# Design review: a nanobody against SdhE

The target is the FAD assembly factor SdhE, from Gammaproteobacteria.

Target sequence: MRTATRSARLRWMCRRGMKELDVLLEAFLEDHGAALEAGGWPQFEEFLQEEDDRLWAWIQGQVRPPEERYQELLEALHGRA

Starting nanobody, numbered sequentially like the target: QVQLQESGGGLVQAGGSLRLSCAASGSDFSRDNLGWYRQAPGKEREFVAGIVYDGDTVYADSVKGRFTISRDNAKNTVYLQMNSLKPEDTAVYYCAVFPLYSGSGYYDDSDKRLYWGQGTQVTVSS

A model of the two together, with the target as the first chain:
Amino acid sequence: MRTATRSARLRWMCRRGMKELDVLLEAFLEDHGAALEAGGWPQFEEFLQEEDDRLWAWIQGQVRPPEERYQELLEALHGRA
Amino acid sequence: QVQLQESGGGLVQAGGSLRLSCAASGSDFSRDNLGWYRQAPGKEREFVAGIVYDGDTVYADSVKGRFTISRDNAKNTVYLQMNSLKPEDTAVYYCAVFPLYSGSGYYDDSDKRLYWGQGTQVTVSS
Repeated sequence: MRTATRSARLRWMCRRGMKELDVLLEAFLEDHGAALEAGGWPQFEEFLQEEDDRLWAWIQGQVRPPEERYQELLEALHGRA
Repeated sequence: QVQLQESGGGLVQAGGSLRLSCAASGSDFSRDNLGWYRQAPGKEREFVAGIVYDGDTVYADSVKGRFTISRDNAKNTVYLQMNSLKPEDTAVYYCAVFPLYSGSGYYDDSDKRLYWGQGTQVTVSS
């Protein structure tokens, strides 16, 4: 299944070596694993291509991302989901 | 700055084995995520296998049990042992680095974080 390939790639991409970000990304993978395997969060791989300092600035609310579709992701990453 | 050199590709019969190597230069990659992607003609580049900076490995389901990724930090090299090869494995195989550092403005919009080698052709004949 293509979703099983997705899980492996996501685990690889989410390990960034930045403590605060790794915690949030790993929690997201645990909390949303079933949805991800079903093809949910289609924007997630593109989001993960961004630089850590930009992702972190978005997560902290310091800078607004250019893509509206990332807003739902950022809400989930804040641990409010 | 970062340079990746793949080797080990070639023509092999179905059921055979190949070992791909990728030597990295320009910096110490012992703390980076390393991996392999492949691209068959007319298809999108797809993830094959990865090894995380701390040694964990992950594999695409289509290759699990047949392929093994490993790294030799002393040689700054990542390997892909490919066994039980099938015609469907025919592709250009690319070494990939997903660095652990953060830096604004270094990446282009399409491949912001991933670094790629030149690729090595693997052809599996039936």

All structures and outcomes here are model predictions, and none has been measured experimentally.

## The surface around the target's W12

Round 1 makes F98L in the binder's CDR3, where the phenylalanine rests against the target's W12, M13 and R16. Predicted binding is essentially unchanged, and F98 stays. Leucine keeps W12 and M13 but loses R16, which suggests that hydrophobic contact with the helix matters more here than the ring's extra reach.

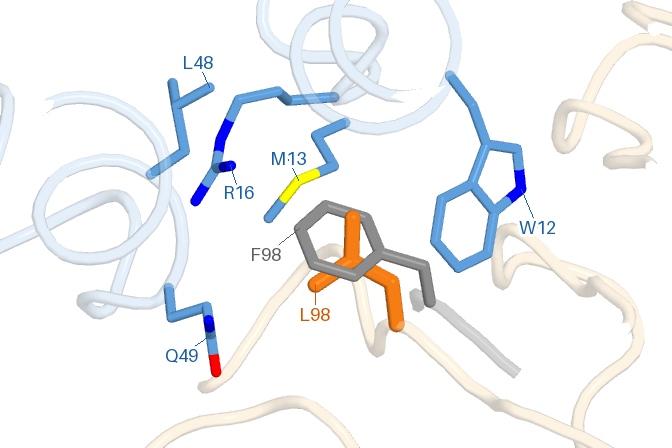
F98L near the target's W12, M13 and R16, with the old side chain gray, the new one orange and target residues blue. Each close-up shows one of several predicted models, with close polar atoms joined by dashes; only those that persist from model to model count as bonds in the text.

Round 2 tries G50E in CDR2, at a glycine that only grazes the target's W12. By the model, the variant is far less likely to bind, and it is dropped. No reliable pose emerges. Glutamate probably crowds the tryptophan and puts a charge where water can hardly reach it.

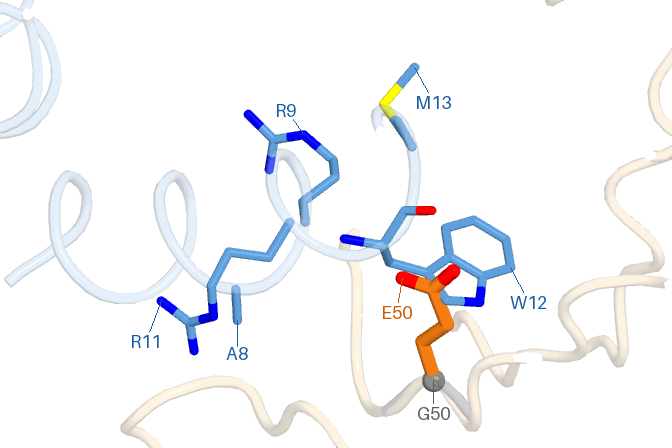
G50E laid onto the earlier design's pose, near the target's A8, R9 and W12.

Round 3 introduces V52M, at a CDR2 valine lying against the target's W12 and R15. Predicted binding is stronger, and this becomes the best design so far. Methionine has the same partners, but its longer, flexible chain may fit more closely against the indole ring and the hydrocarbon stem of the arginine.

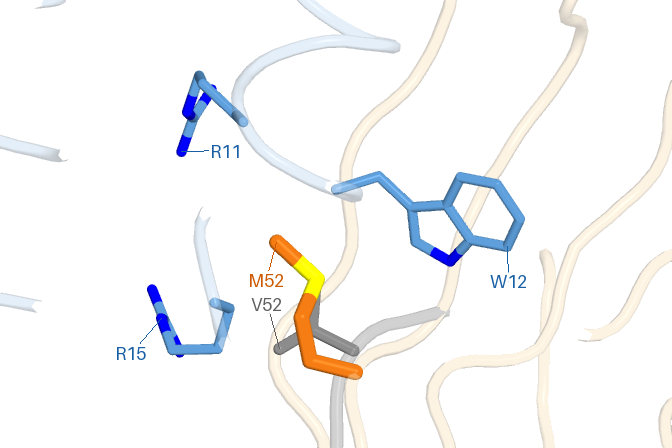
V52M beside the target's R11, W12 and R15.

## CDR2 and the neighboring loops

Round 4 combines G50Y/D56Q/G103H. The binder's G50 brushes the target's W12, D56 lies against R15 and forms a salt bridge with it, and G103 in CDR3 skims E51. The set is predicted to destabilize the complex severely and is discarded. The model cannot place the variant with confidence. A bulky ring at 50 and the loss of the salt bridge are both plausible causes, but their effects cannot be separated.

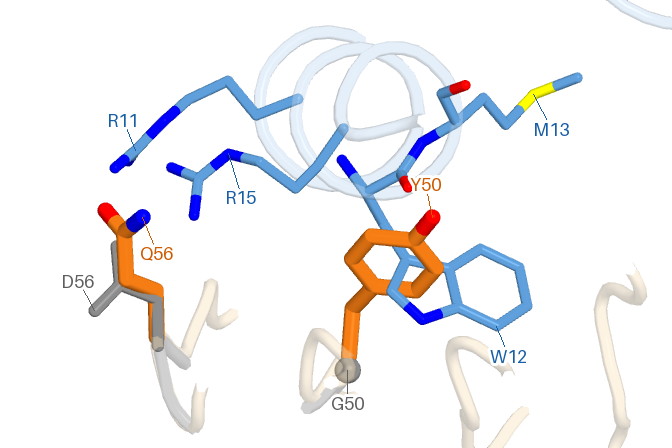
G50Y and D56Q laid onto the earlier design's pose, near the target's W12 and R15.

Round 5 tests Y53Q, replacing a CDR2 ring that sits on the target's R15 and G17. The variant is about as likely to bind, by the model, so tyrosine remains. Glutamine makes only glancing contact with those residues, so the ring's packing appears to contribute little.

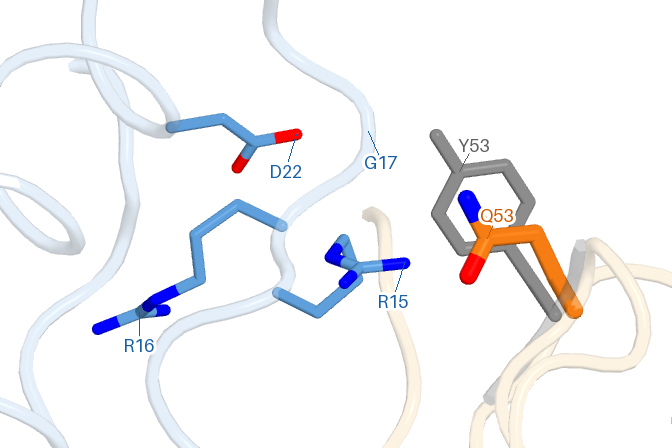
Y53Q beside the target's R15, R16 and G17.

Round 6 brings together N33T/S102D/L114N. In CDR1, N33 lies against the target's W12 and hydrogen bonds to the backbone of W12 and R15. In CDR3, S102 lightly touches the target's E51 and D53, while L114 contacts W12. Predicted binding is much weaker, and none of the mutations is kept. There is no dependable pose to inspect. Threonine may miss the backbone bonds, aspartate may repel the acidic neighbors, and asparagine gives the tryptophan less hydrophobic cover. Any of these could be responsible.

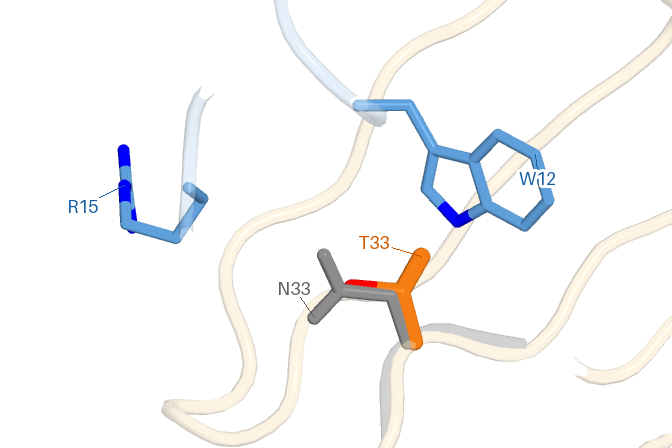
N33T laid onto the earlier design's pose, beside the target's W12 and R15.

Round 7 applies G50L/Y53D/K112R. The binder's G50 just meets the target's W12, Y53 covers R15 and G17, and K112 in CDR3 grazes Q49. Together they are predicted to diminish binding sharply, and the design is set aside. Its pose is unresolved. Every variant with a side chain at 50 has fared badly, which fits a lack of room there, although only G50E isolates that position.

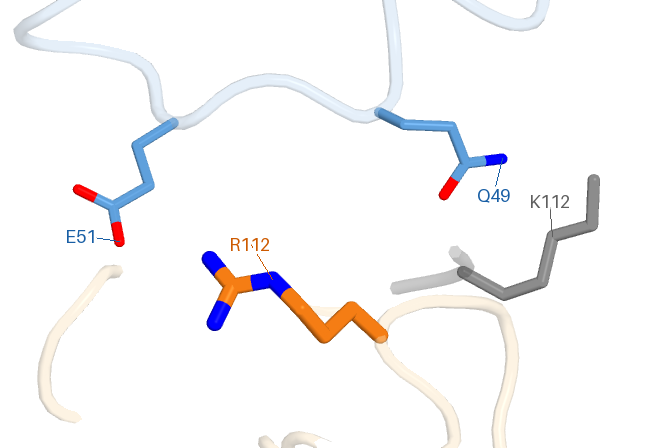
K112R laid onto the earlier design's pose, near the target's Q49 and E51.

Round 8 makes S102R, at the serine in faint contact with the target's E51 and D53. Predicted binding holds level, and the mutation is not adopted. Arginine could in principle pair with those acids, but it only brushes the target's G17. A complementary charge nearby does not guarantee a salt bridge.

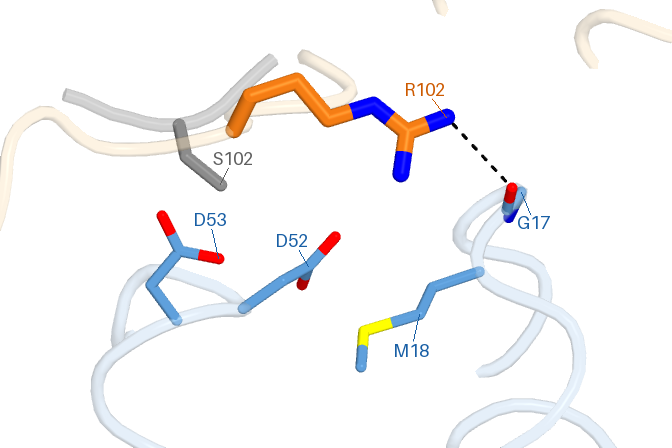
S102R near the target's G17, D52 and D53.

## The face opposite the target's A8 to R15

Round 9 tries M52G, removing the side chain that lies on the target's W12 and R15. The mutation is predicted to destabilize the complex, so methionine stays. Glycine makes no lasting contact, and the binder's F98 also loses its contact with the target's R16. The packing at 52 may therefore help seat other parts of the binder.

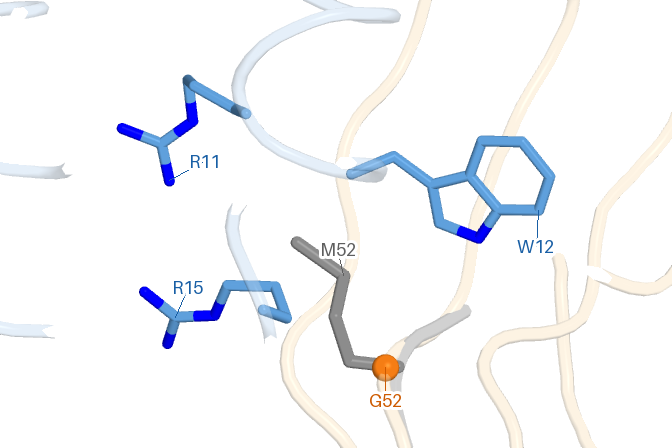
M52G beside the target's R11, W12 and R15.

Round 10 tests V58K in CDR2, where valine packs against the target's A8 and R11. Predicted binding is far weaker, and the mutation is rejected. The model finds no convincing arrangement of the complex. Lysine likely fits poorly in the space of a compact hydrophobic residue, and it brings positive charge toward an arginine-rich helix.

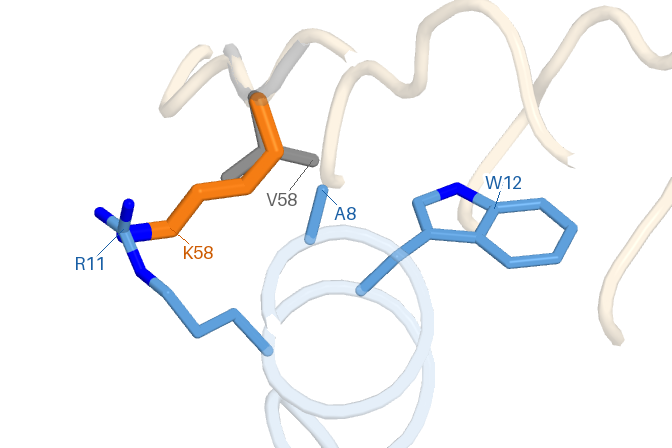
V58K laid onto the earlier design's pose, near the target's A8, R11 and W12.

## Contacts from CDR1, CDR2 and CDR3

Round 11 combines L34V/Y53F/R113K. The backbone of L34 in CDR1 hydrogen bonds to the target's W12, and Y53 rests on R15 and G17. R113 in CDR3 lies against the target's Q49, bonds to it through its own backbone, and hydrogen bonds to the backbone of E50, but it also sits near the positive R16. The combination is predicted to boost binding and becomes the best design so far, with M52 retained. V34 and F53 preserve the earlier contacts, while K113 has no persistent partner. Less repulsion from the target's R16 is one possible reason, but no single mutation can be credited.

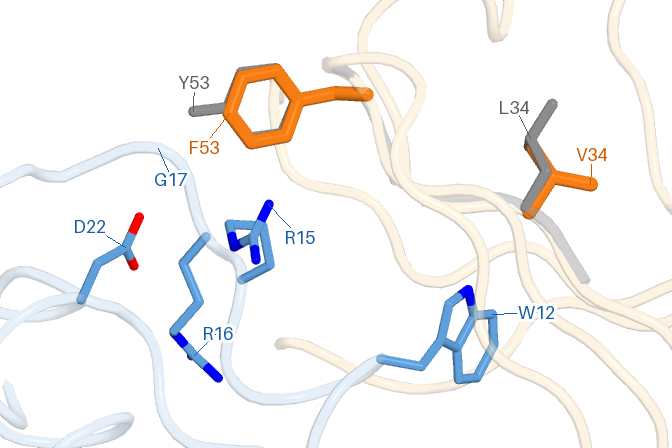
Y53F and L34V near the target's W12, R15 and G17.

Round 12 makes K112T, at a lysine that now packs against the target's Q49 and E51. The variant is less likely to bind, by the model, and K112 is retained. Threonine hydrogen bonds to Q49 but no longer reaches E51. The new bond apparently does not make up for losing a long, positive side chain beside an acidic loop.

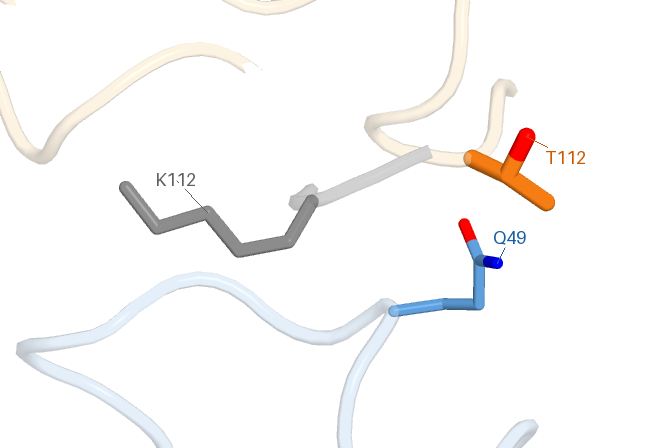
K112T beside the target's Q49, with the old binder laid onto the new pose.

## Side chains against the target's helix

Round 13 puts M52N at the methionine covering the target's W12 and R15. Predicted binding is weaker, so the mutation is left behind. Asparagine still touches R15 and adds a hydrogen bond to the backbone of W12, but it gives up packing on that tryptophan. The binder's V58 also loses the target's A8. Nonpolar contact seems to be worth more here than a polar bond.

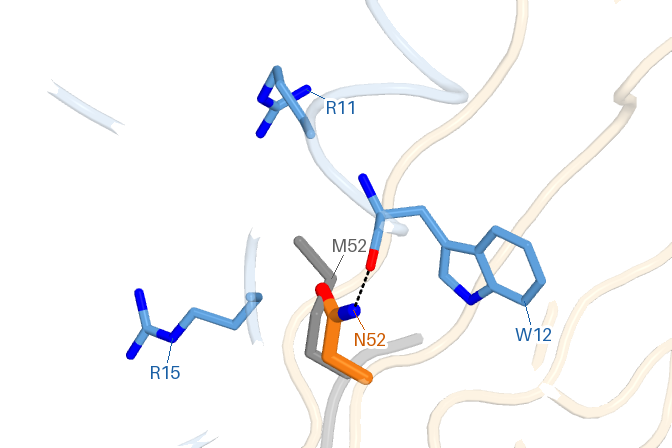
M52N beside the target's R11, W12 and R15.

Round 14 replaces the same methionine, still against the target's W12 and R15, through M52R. This is predicted to diminish binding greatly, and M52 stays. No trustworthy pose results. Arginine has the length, but its charge would lie near the target's R11 and R15. Taken together, the variants at 52 suggest a need for a sizeable, uncharged, hydrophobic side chain.

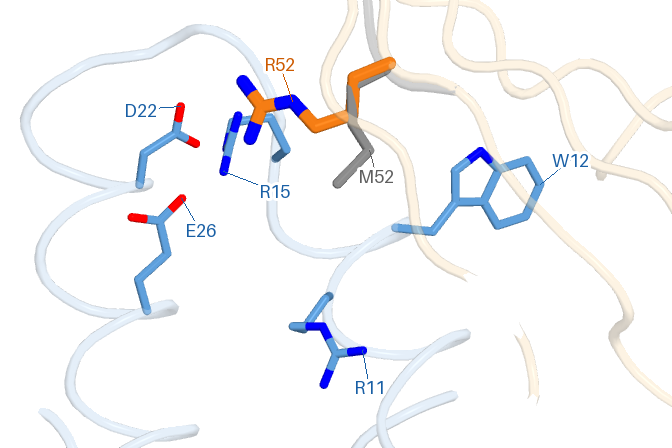
M52R laid onto the earlier design's pose, near the target's R11, W12 and R15.

Round 15 tries V58G, at a valine that in the best design so far contacts the target's A8, R11 and W12. By the model, binding becomes much less likely, and valine is kept. The variant's placement is uncertain. Glycine adds no charge, so repulsion cannot explain both results at 58. The valine's own packing, and perhaps its support of the binder's strand, seems to matter.

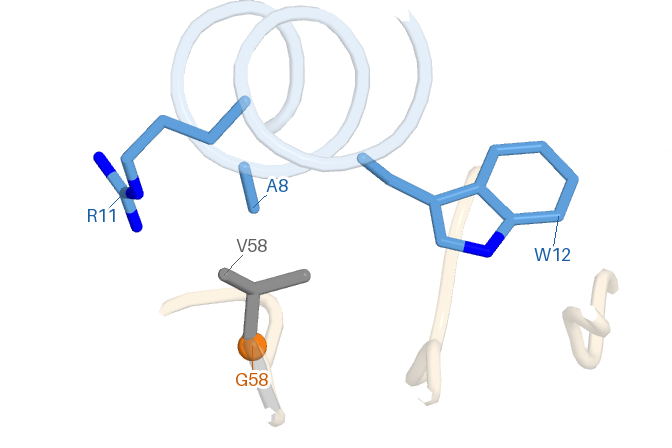
V58G laid onto the earlier design's pose, near the target's A8, R11 and W12.

## The CDR3 backbone

Round 16 makes P99V, at a CDR3 proline with no consistent target contact. The mutation is predicted to stabilize the complex and is carried forward. Valine has no steady contact either, but the binder's K113 gains a salt bridge with the target's E51, and the backbones of K113 and L114 gain hydrogen bonds to Q49. Removing proline's backbone constraint may let the loop settle against the target.

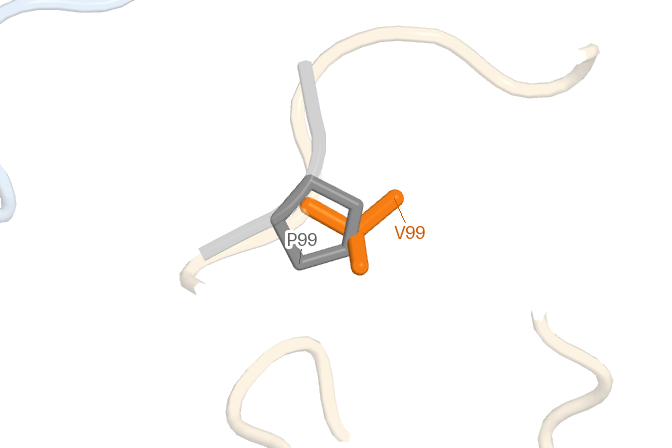
P99V, with no target residue close enough to be drawn.

## What SdhE wants from a binder

The best design overall carries L34V/V52M/Y53F/P99V/R113K. Its predicted binding is far stronger than the starting nanobody's, and the model is confident in its interface.

Final sequence: QVQLQESGGGLVQAGGSLRLSCAASGSDFSRDNVGWYRQAPGKEREFVAGIMFDGDTVYADSVKGRFTISRDNAKNTVYLQMNSLKPEDTAVYYCAVFVLYSGSGYYDDSDKKLYWGQGTQVTVSS

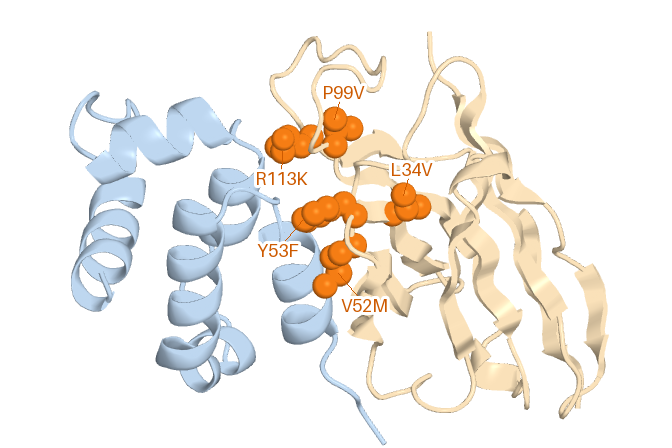
The final complex, with the target pale blue, the binder pale orange and side chains that differ from the start shown as orange spheres.

The predictions favor a close, mostly hydrophobic fit around the target's W12, supplied by the binder's Y37, F47, M52, F98 and L114. The best-supported choices are methionine at 52, compact valine at 58 against the target's A8 and R11, and glycine at 50, where there appears to be little room. Leucine is tolerated at 98, and position 53 does not require a ring.

Polar contacts surround that core in the models. The binder's N33 bonds to the target's backbone, V34 uses its own backbone to bond to W12, and D54 and D56 pair with R15. These contacts persist from the starting design, though none is tested alone. Near the target's Q49 and E51, the predictions favor lysine over threonine at 112, and a CDR3 with valine at 99, in which K113 reaches E51.

The predictions disfavor added bulk or charge at 50, positive residues at 52 or 58, and stripping either of those side chains away. They also warn against trading packing for a new hydrogen bond, which weakens predicted binding at both 52 and 112.